The target is tetraacyldisaccharide 4'-kinase from Micrococcales, or possibly one domain of it, and the binder is an 82-residue minibinder.

Target sequence: MNDVIEPWLREILRCPIGKHELADGTAPDGSAELQCTQDCEGPGQRRGYPIQDGIPVLLGDQARVFTV

Starting binder: SNSGPSAAALRLLREMERKFAEKRPELEEKARRGSARAALGLEIARSFIDSFAAAVEANNFPDRHVDETLDFHERILLAFLQ

The site combines a short target helix, carrying W8, L9, E11 and I12, with loops that include L13, R14 and the stretch from Q52 to L59. The binder meets it with its second and third helices and the loop between them. All structures and binding effects here are model predictions, not experimental results. Each trial mutates the best design so far, called the reference.

## Trial 1: E68->R

How does the E68->R variant bind compared with the starting design? It is predicted to bind more tightly, and becomes the reference. On helix 3, both the old and new side chains lie against target W8. The gains appear nearby, where binder R64 forms a salt bridge with target E11 and binder H65 hydrogen-bonds to it. Swapping a negative charge for a positive one probably suits this acidic neighborhood.

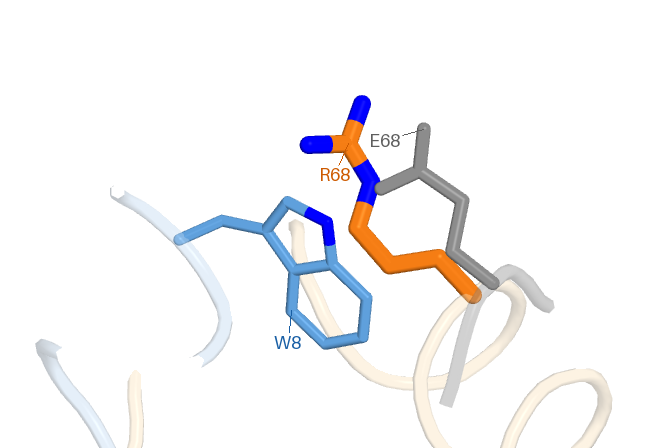
E68->R beside target W8, with the old side chain in gray, the new one in orange and the target in blue. Only one of the repeated predictions is pictured each time, with dashes for its possible hydrogen bonds; some don't hold up in repeat predictions, and the text doesn't count them.

## Trial 2: R68->I

Would the R68->I variant bind better or worse than the reference? Far worse, by prediction. Arginine rests on target W8, but with isoleucine the binder cannot be placed reliably, so there are no new contacts to read. A short, branched side chain may lack the reach and polarity this position needs.

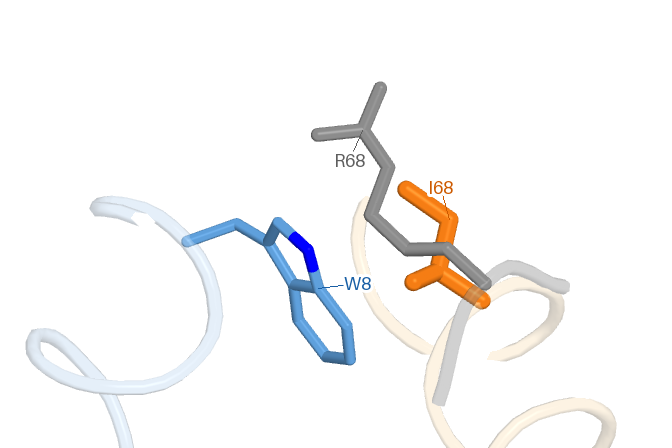
R68->I next to target W8.

## Trial 3: L40->T, E43->I, H65->Y and R68->T

Is binding lower or higher after L40->T, E43->I, H65->Y and R68->T? Predicted binding is much lower, with no dependable model of the complex. In the reference, binder L40 only grazes the target and E43 touches target L59, while H65 and R68 both meet target W8. Disturbing that pair, and the histidine's hydrogen bond to target E11, is a plausible cause, though no mutation can be singled out.

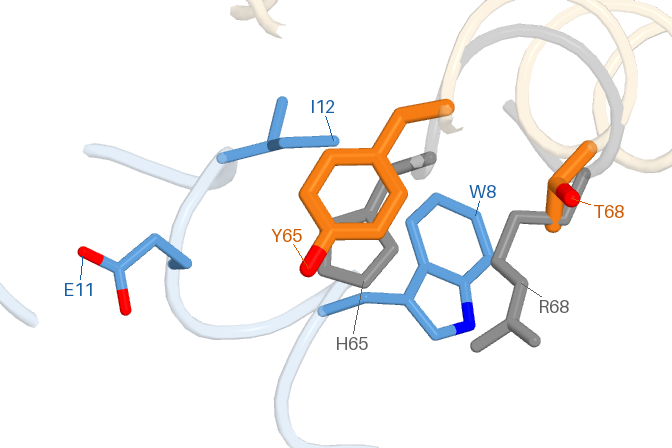
H65->Y and R68->T with target W8, E11 and I12.

## Trial 4: F72->S

How does the F72->S variant compare with the reference? It is expected to bind far more weakly. Binder F72 extends from helix 3 onto target L9, and the serine variant has no clear binding position. A small polar group probably leaves this hydrophobic surface uncovered.

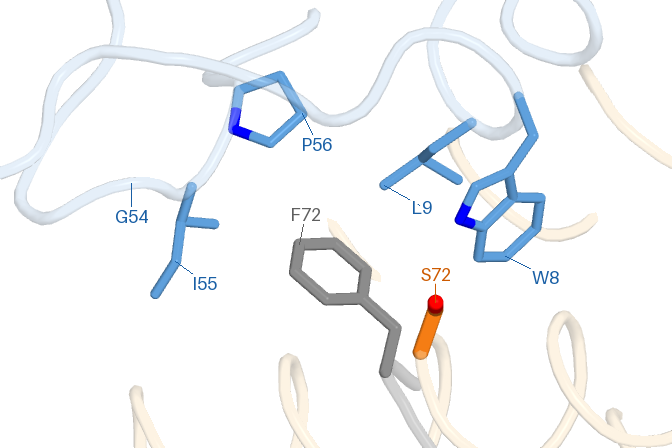
F72->S among target W8, L9, G54, I55 and P56.

## Trial 5: F48->M

Would the F48->M variant bind the target better or worse than the reference? Neither; the prediction is about the same, so F48 stays. On helix 2, phenylalanine contacts target L13, whereas methionine leans toward target P56 and L58. Binder F52 also picks up target L9, and binder A54 reaches target R14. One set of hydrophobic contacts seems to substitute for another.

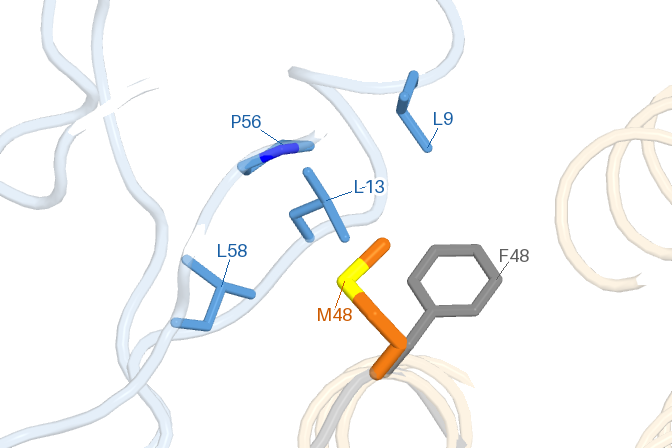
F48->M with target L9, L13, P56 and L58.

## Trial 6: E43->F, I44->F, F72->R and F80->M

Does binding fall or rise with E43->F, I44->F, F72->R and F80->M? Computed binding falls sharply. The original residues touch target L59, V57, L9 and I55, and the variant yields no trustworthy bound structure. Putting a charge in place of binder F72 is a likely problem, given the serine result, but the other mutations may contribute.

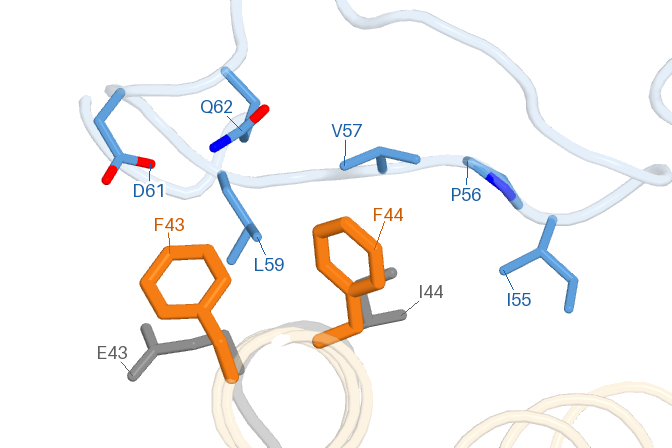
I44->F and E43->F, laid onto the earlier design's pose, near target V57, L59, D61 and Q62.

## Trial 7: A79->H

How does the A79->H variant bind relative to the reference? It binds more tightly in the model, and is carried forward. Alanine, near the end of helix 3, hardly reaches target I55. Histidine sits against both I55 and D53 of the target, so its larger, polar ring appears to extend the interface onto a loop of mixed character.

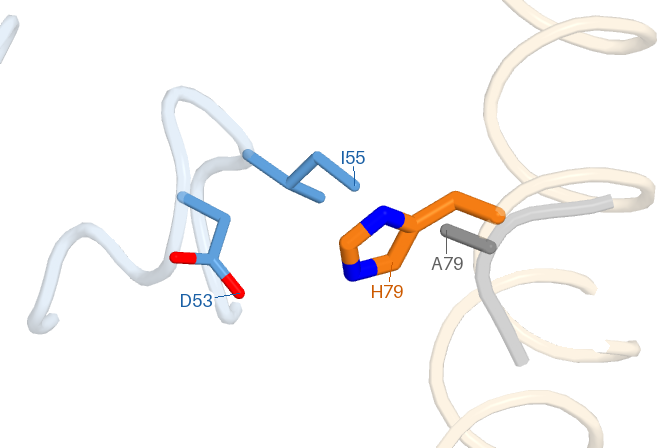
A79->H beside target D53 and I55.

## Trial 8: S51->D

Would the S51->D variant bind better or worse? Much worse, according to the prediction. In the reference, this helix 2 serine lies just within reach of target R14; aspartate contacts target P16 instead. No salt bridge with the arginine appears, so the new charge may be crowded into the interface without a partner.

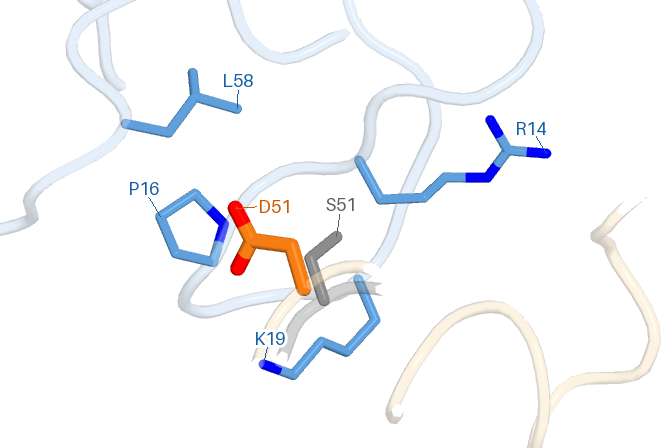
S51->D with target R14, P16, K19 and L58.

## Trial 9: S47->F, A55->D, H65->W and R68->I

Is binding lower or higher after S47->F, A55->D, H65->W and R68->I? It is predicted to be far lower. The new aromatics make contact, F47 with target P16, L58 and L59, and W65 with target W8, E11 and I12. Binder I68 still touches target W8, and D55 skims target I12.

However, hydrogen bonds to the target's L58 backbone and E11 disappear, binder F61 and P62 leave target I12, and binder F52 leaves target L13. The added bulk may shift the binder, although R68->I is already damaging alone.

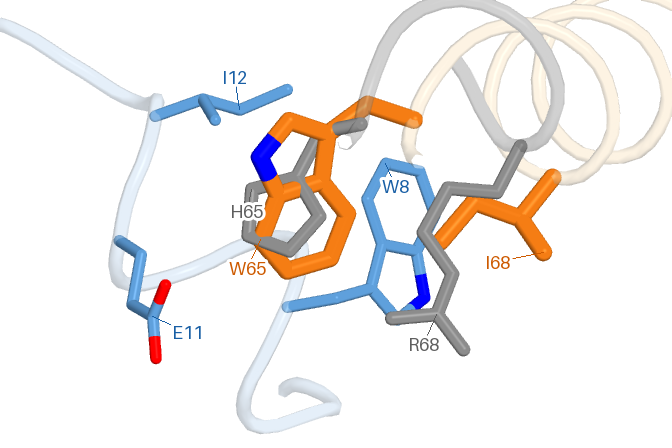
H65->W and R68->I with target W8, E11 and I12.

## Trial 10: F52->D

How does the F52->D variant bind compared with the reference? Its modelled binding is far weaker. From helix 2, phenylalanine covers target I12 and L13, while aspartate only brushes I12. The likely cost is twofold: lost packing, and a charge facing nonpolar side chains.

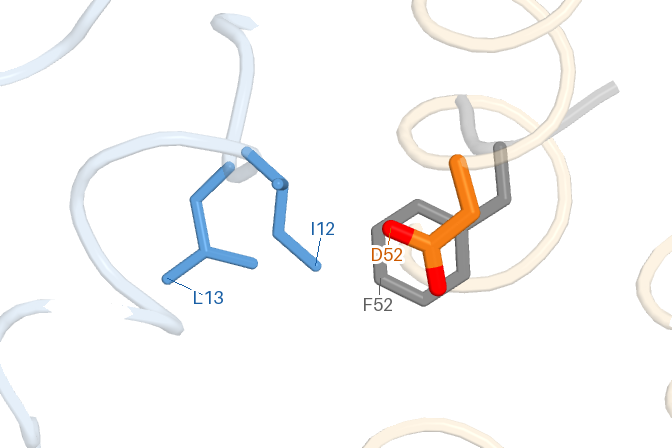
F52->D next to target I12 and L13.

## Trial 11: I44->V, S47->A, H65->A and D67->E

Would the variant carrying I44->V, S47->A, H65->A and D67->E bind better or worse than the reference? Worse, in the prediction. Binder V44 keeps target V57 but loses L59, and A47 touches target L58 without serine's hydrogen bond. Binder position 67 has no lasting contact either way.

Binder A65 gives up the histidine's contacts with target W8, E11 and I12, and the salt bridge from binder R64 to E11 goes too. New contacts, including a bridge from binder R68 to target E6, apparently do not compensate.

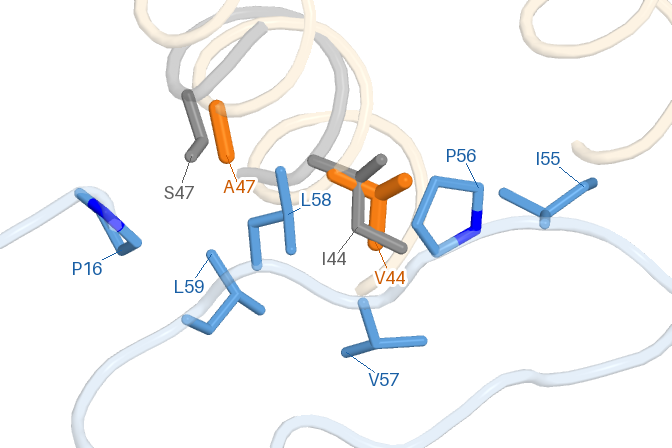
I44->V and S47->A near target P16, V57, L58 and L59.

## Trial 12: H65->A

Is binding lower or higher after H65->A alone? Predicted binding is lower. Alanine still touches target W8, but loses target I12 and the hydrogen bond to target E11, and binder R64 again loses its salt bridge. Histidine seems useful because it combines packing with a polar bond, and its removal could account for the previous result.

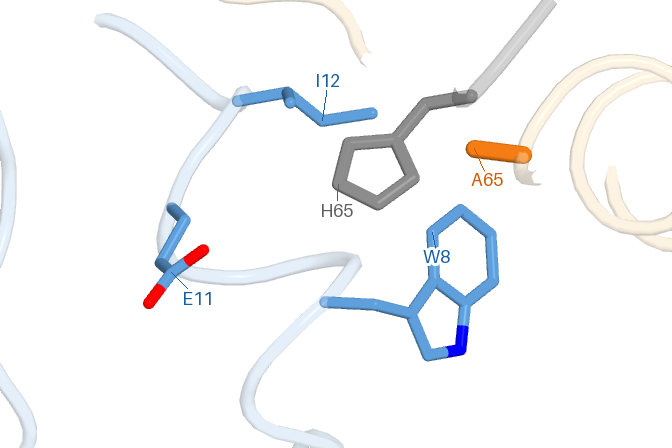
H65->A with target W8, E11 and I12.

## Trial 13: F52->I

How does the F52->I variant compare with the reference? It is predicted to bind more tightly, and becomes the new reference. Isoleucine keeps target I12 but lets go of L13. Binder F48 moves from target P56 and L58 to L9, binder A54 gains target R14 and K19, and binder P62 loses target I12. A smaller hydrophobic residue may let helix 2 settle better, though these mixed changes offer no clear explanation.

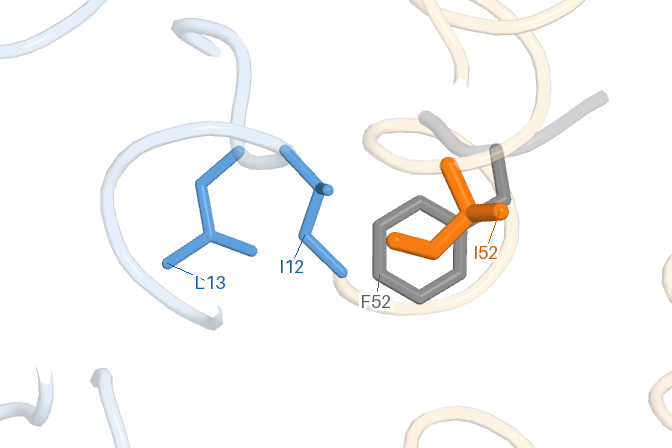
F52->I beside target I12 and L13.

## Trial 14: R64->A

Would the R64->A variant bind better or worse? Neither; computed binding is about the same, and R64 is kept. Alanine removes the salt bridge from helix 3 to target E11 and adds no stable contact. That bridge seems to contribute little, suggesting that the cost of H65->A comes mainly from the histidine's own contacts.

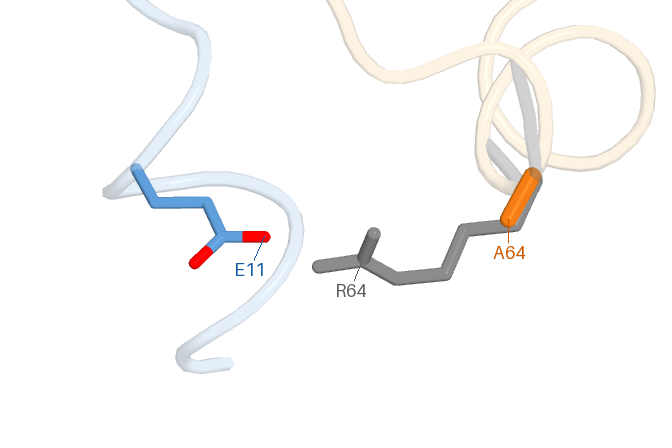
R64->A near target E11.

## Trial 15: E26->L, E43->R, S47->A and N60->E

Does binding fall or rise with E26->L, E43->R, S47->A and N60->E? It is predicted to rise, and all four are carried forward. Binder R43 still touches target L59, but replaces a like-charge pairing with a salt bridge to target D61. In the binder's loop, E60 trades a hydrogen bond to target E21 for a salt bridge with target R14, though it lies near E21's negative charge.

Binder A47 stays against target L58 without the backbone hydrogen bond, and L26, on helix 1, makes no steady contact. Better charge matching is a reasonable explanation, but the credit belongs to the set.

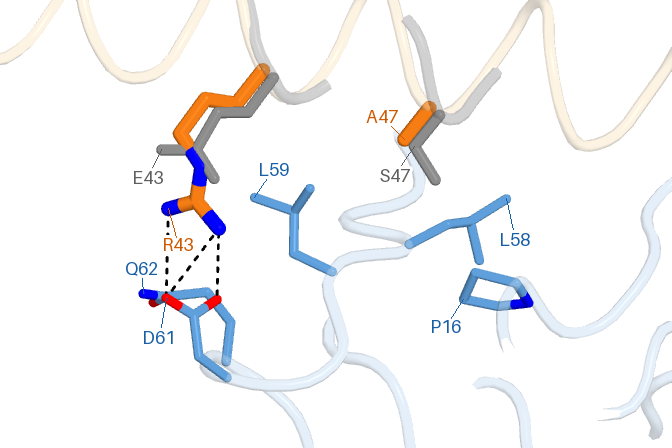
E43->R and S47->A with target P16, L58, L59, D61 and Q62.

## Trial 16: L40->S

How does the L40->S variant bind relative to the reference? It is expected to bind about equally well, so L40 stays. This helix 2 leucine only grazes target Q52 and L59, and serine makes no persistent contact. There is probably little to lose here.

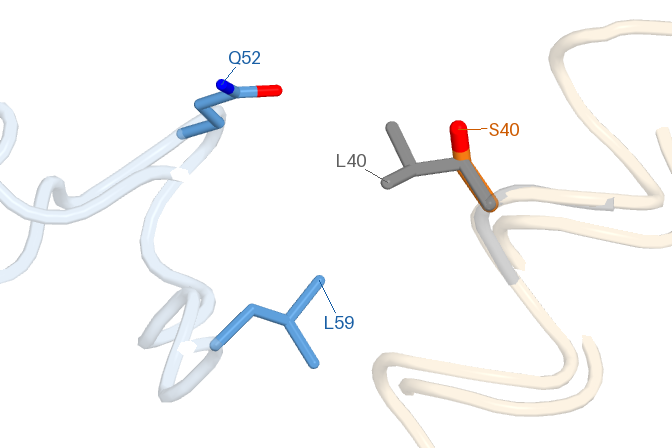
L40->S near target Q52 and L59.

## Trial 17: T69->R

Would the T69->R variant bind better or worse? Worse, the model predicts. Threonine on helix 3 rests against target I12. Arginine keeps that contact, packs against target W8, hydrogen-bonds to its backbone and forms a salt bridge with target E11. Elsewhere, binder F48 gains target P56, but binder A55 loses target R14 and binder F72 loses target I55. The long side chain may gain its local contacts at the expense of the overall fit.

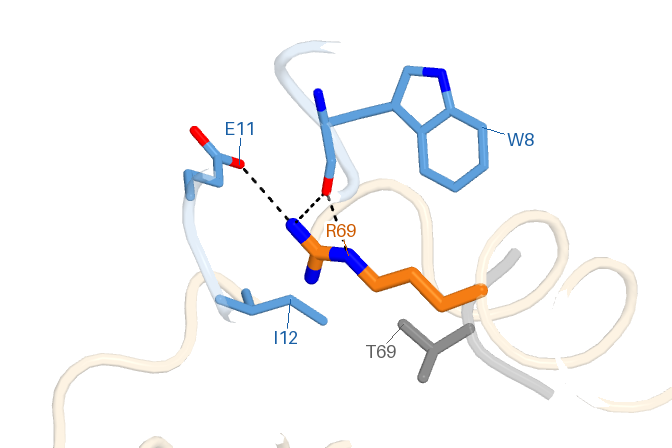
T69->R with target W8, E11 and I12.

## The best design

The best design comes from trial 15 and is predicted to bind far better than the start. It carries E26->L, E43->R, S47->A, F52->I, N60->E, E68->R and A79->H, and its interface is modelled with confidence.

Final binder: SNSGPSAAALRLLREMERKFAEKRPLLEEKARRGSARAALGLRIARAFIDSIAAAVEANEFPDRHVDRTLDFHERILLHFLQ

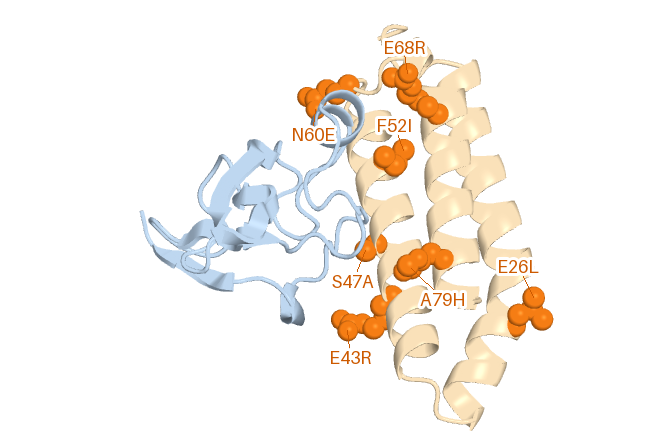
The final complex, with the target in pale blue, the binder in pale orange and side chains that differ from the start as orange spheres.

## What this target wants

The predictions favor a hydrophobic center. Binder F72 covers target L9, I55 and P56, binder F48 meets target L9 and L13, and binder I44 and I76 lie on target V57 and I55. In the binder, methionine serves about as well at 48, while isoleucine is preferred to phenylalanine at 52, facing target I12.

Around that center, they favor polar side chains that can also pack: binder R68 on target W8, H65 between target W8 and E11, and H79 against target D53 and I55. Binder R43 and E60, opposite target D61 and R14, are favored as part of a group. Binder positions 40 and 64 tolerate smaller residues.

The predictions argue against aspartate at binder positions 51 and 52, serine at 72, isoleucine at 68, alanine at 65 and arginine at 69. Extra contacts do not guarantee stronger predicted binding, so the favored approach is to keep the hydrophobic center intact and match the charges around it.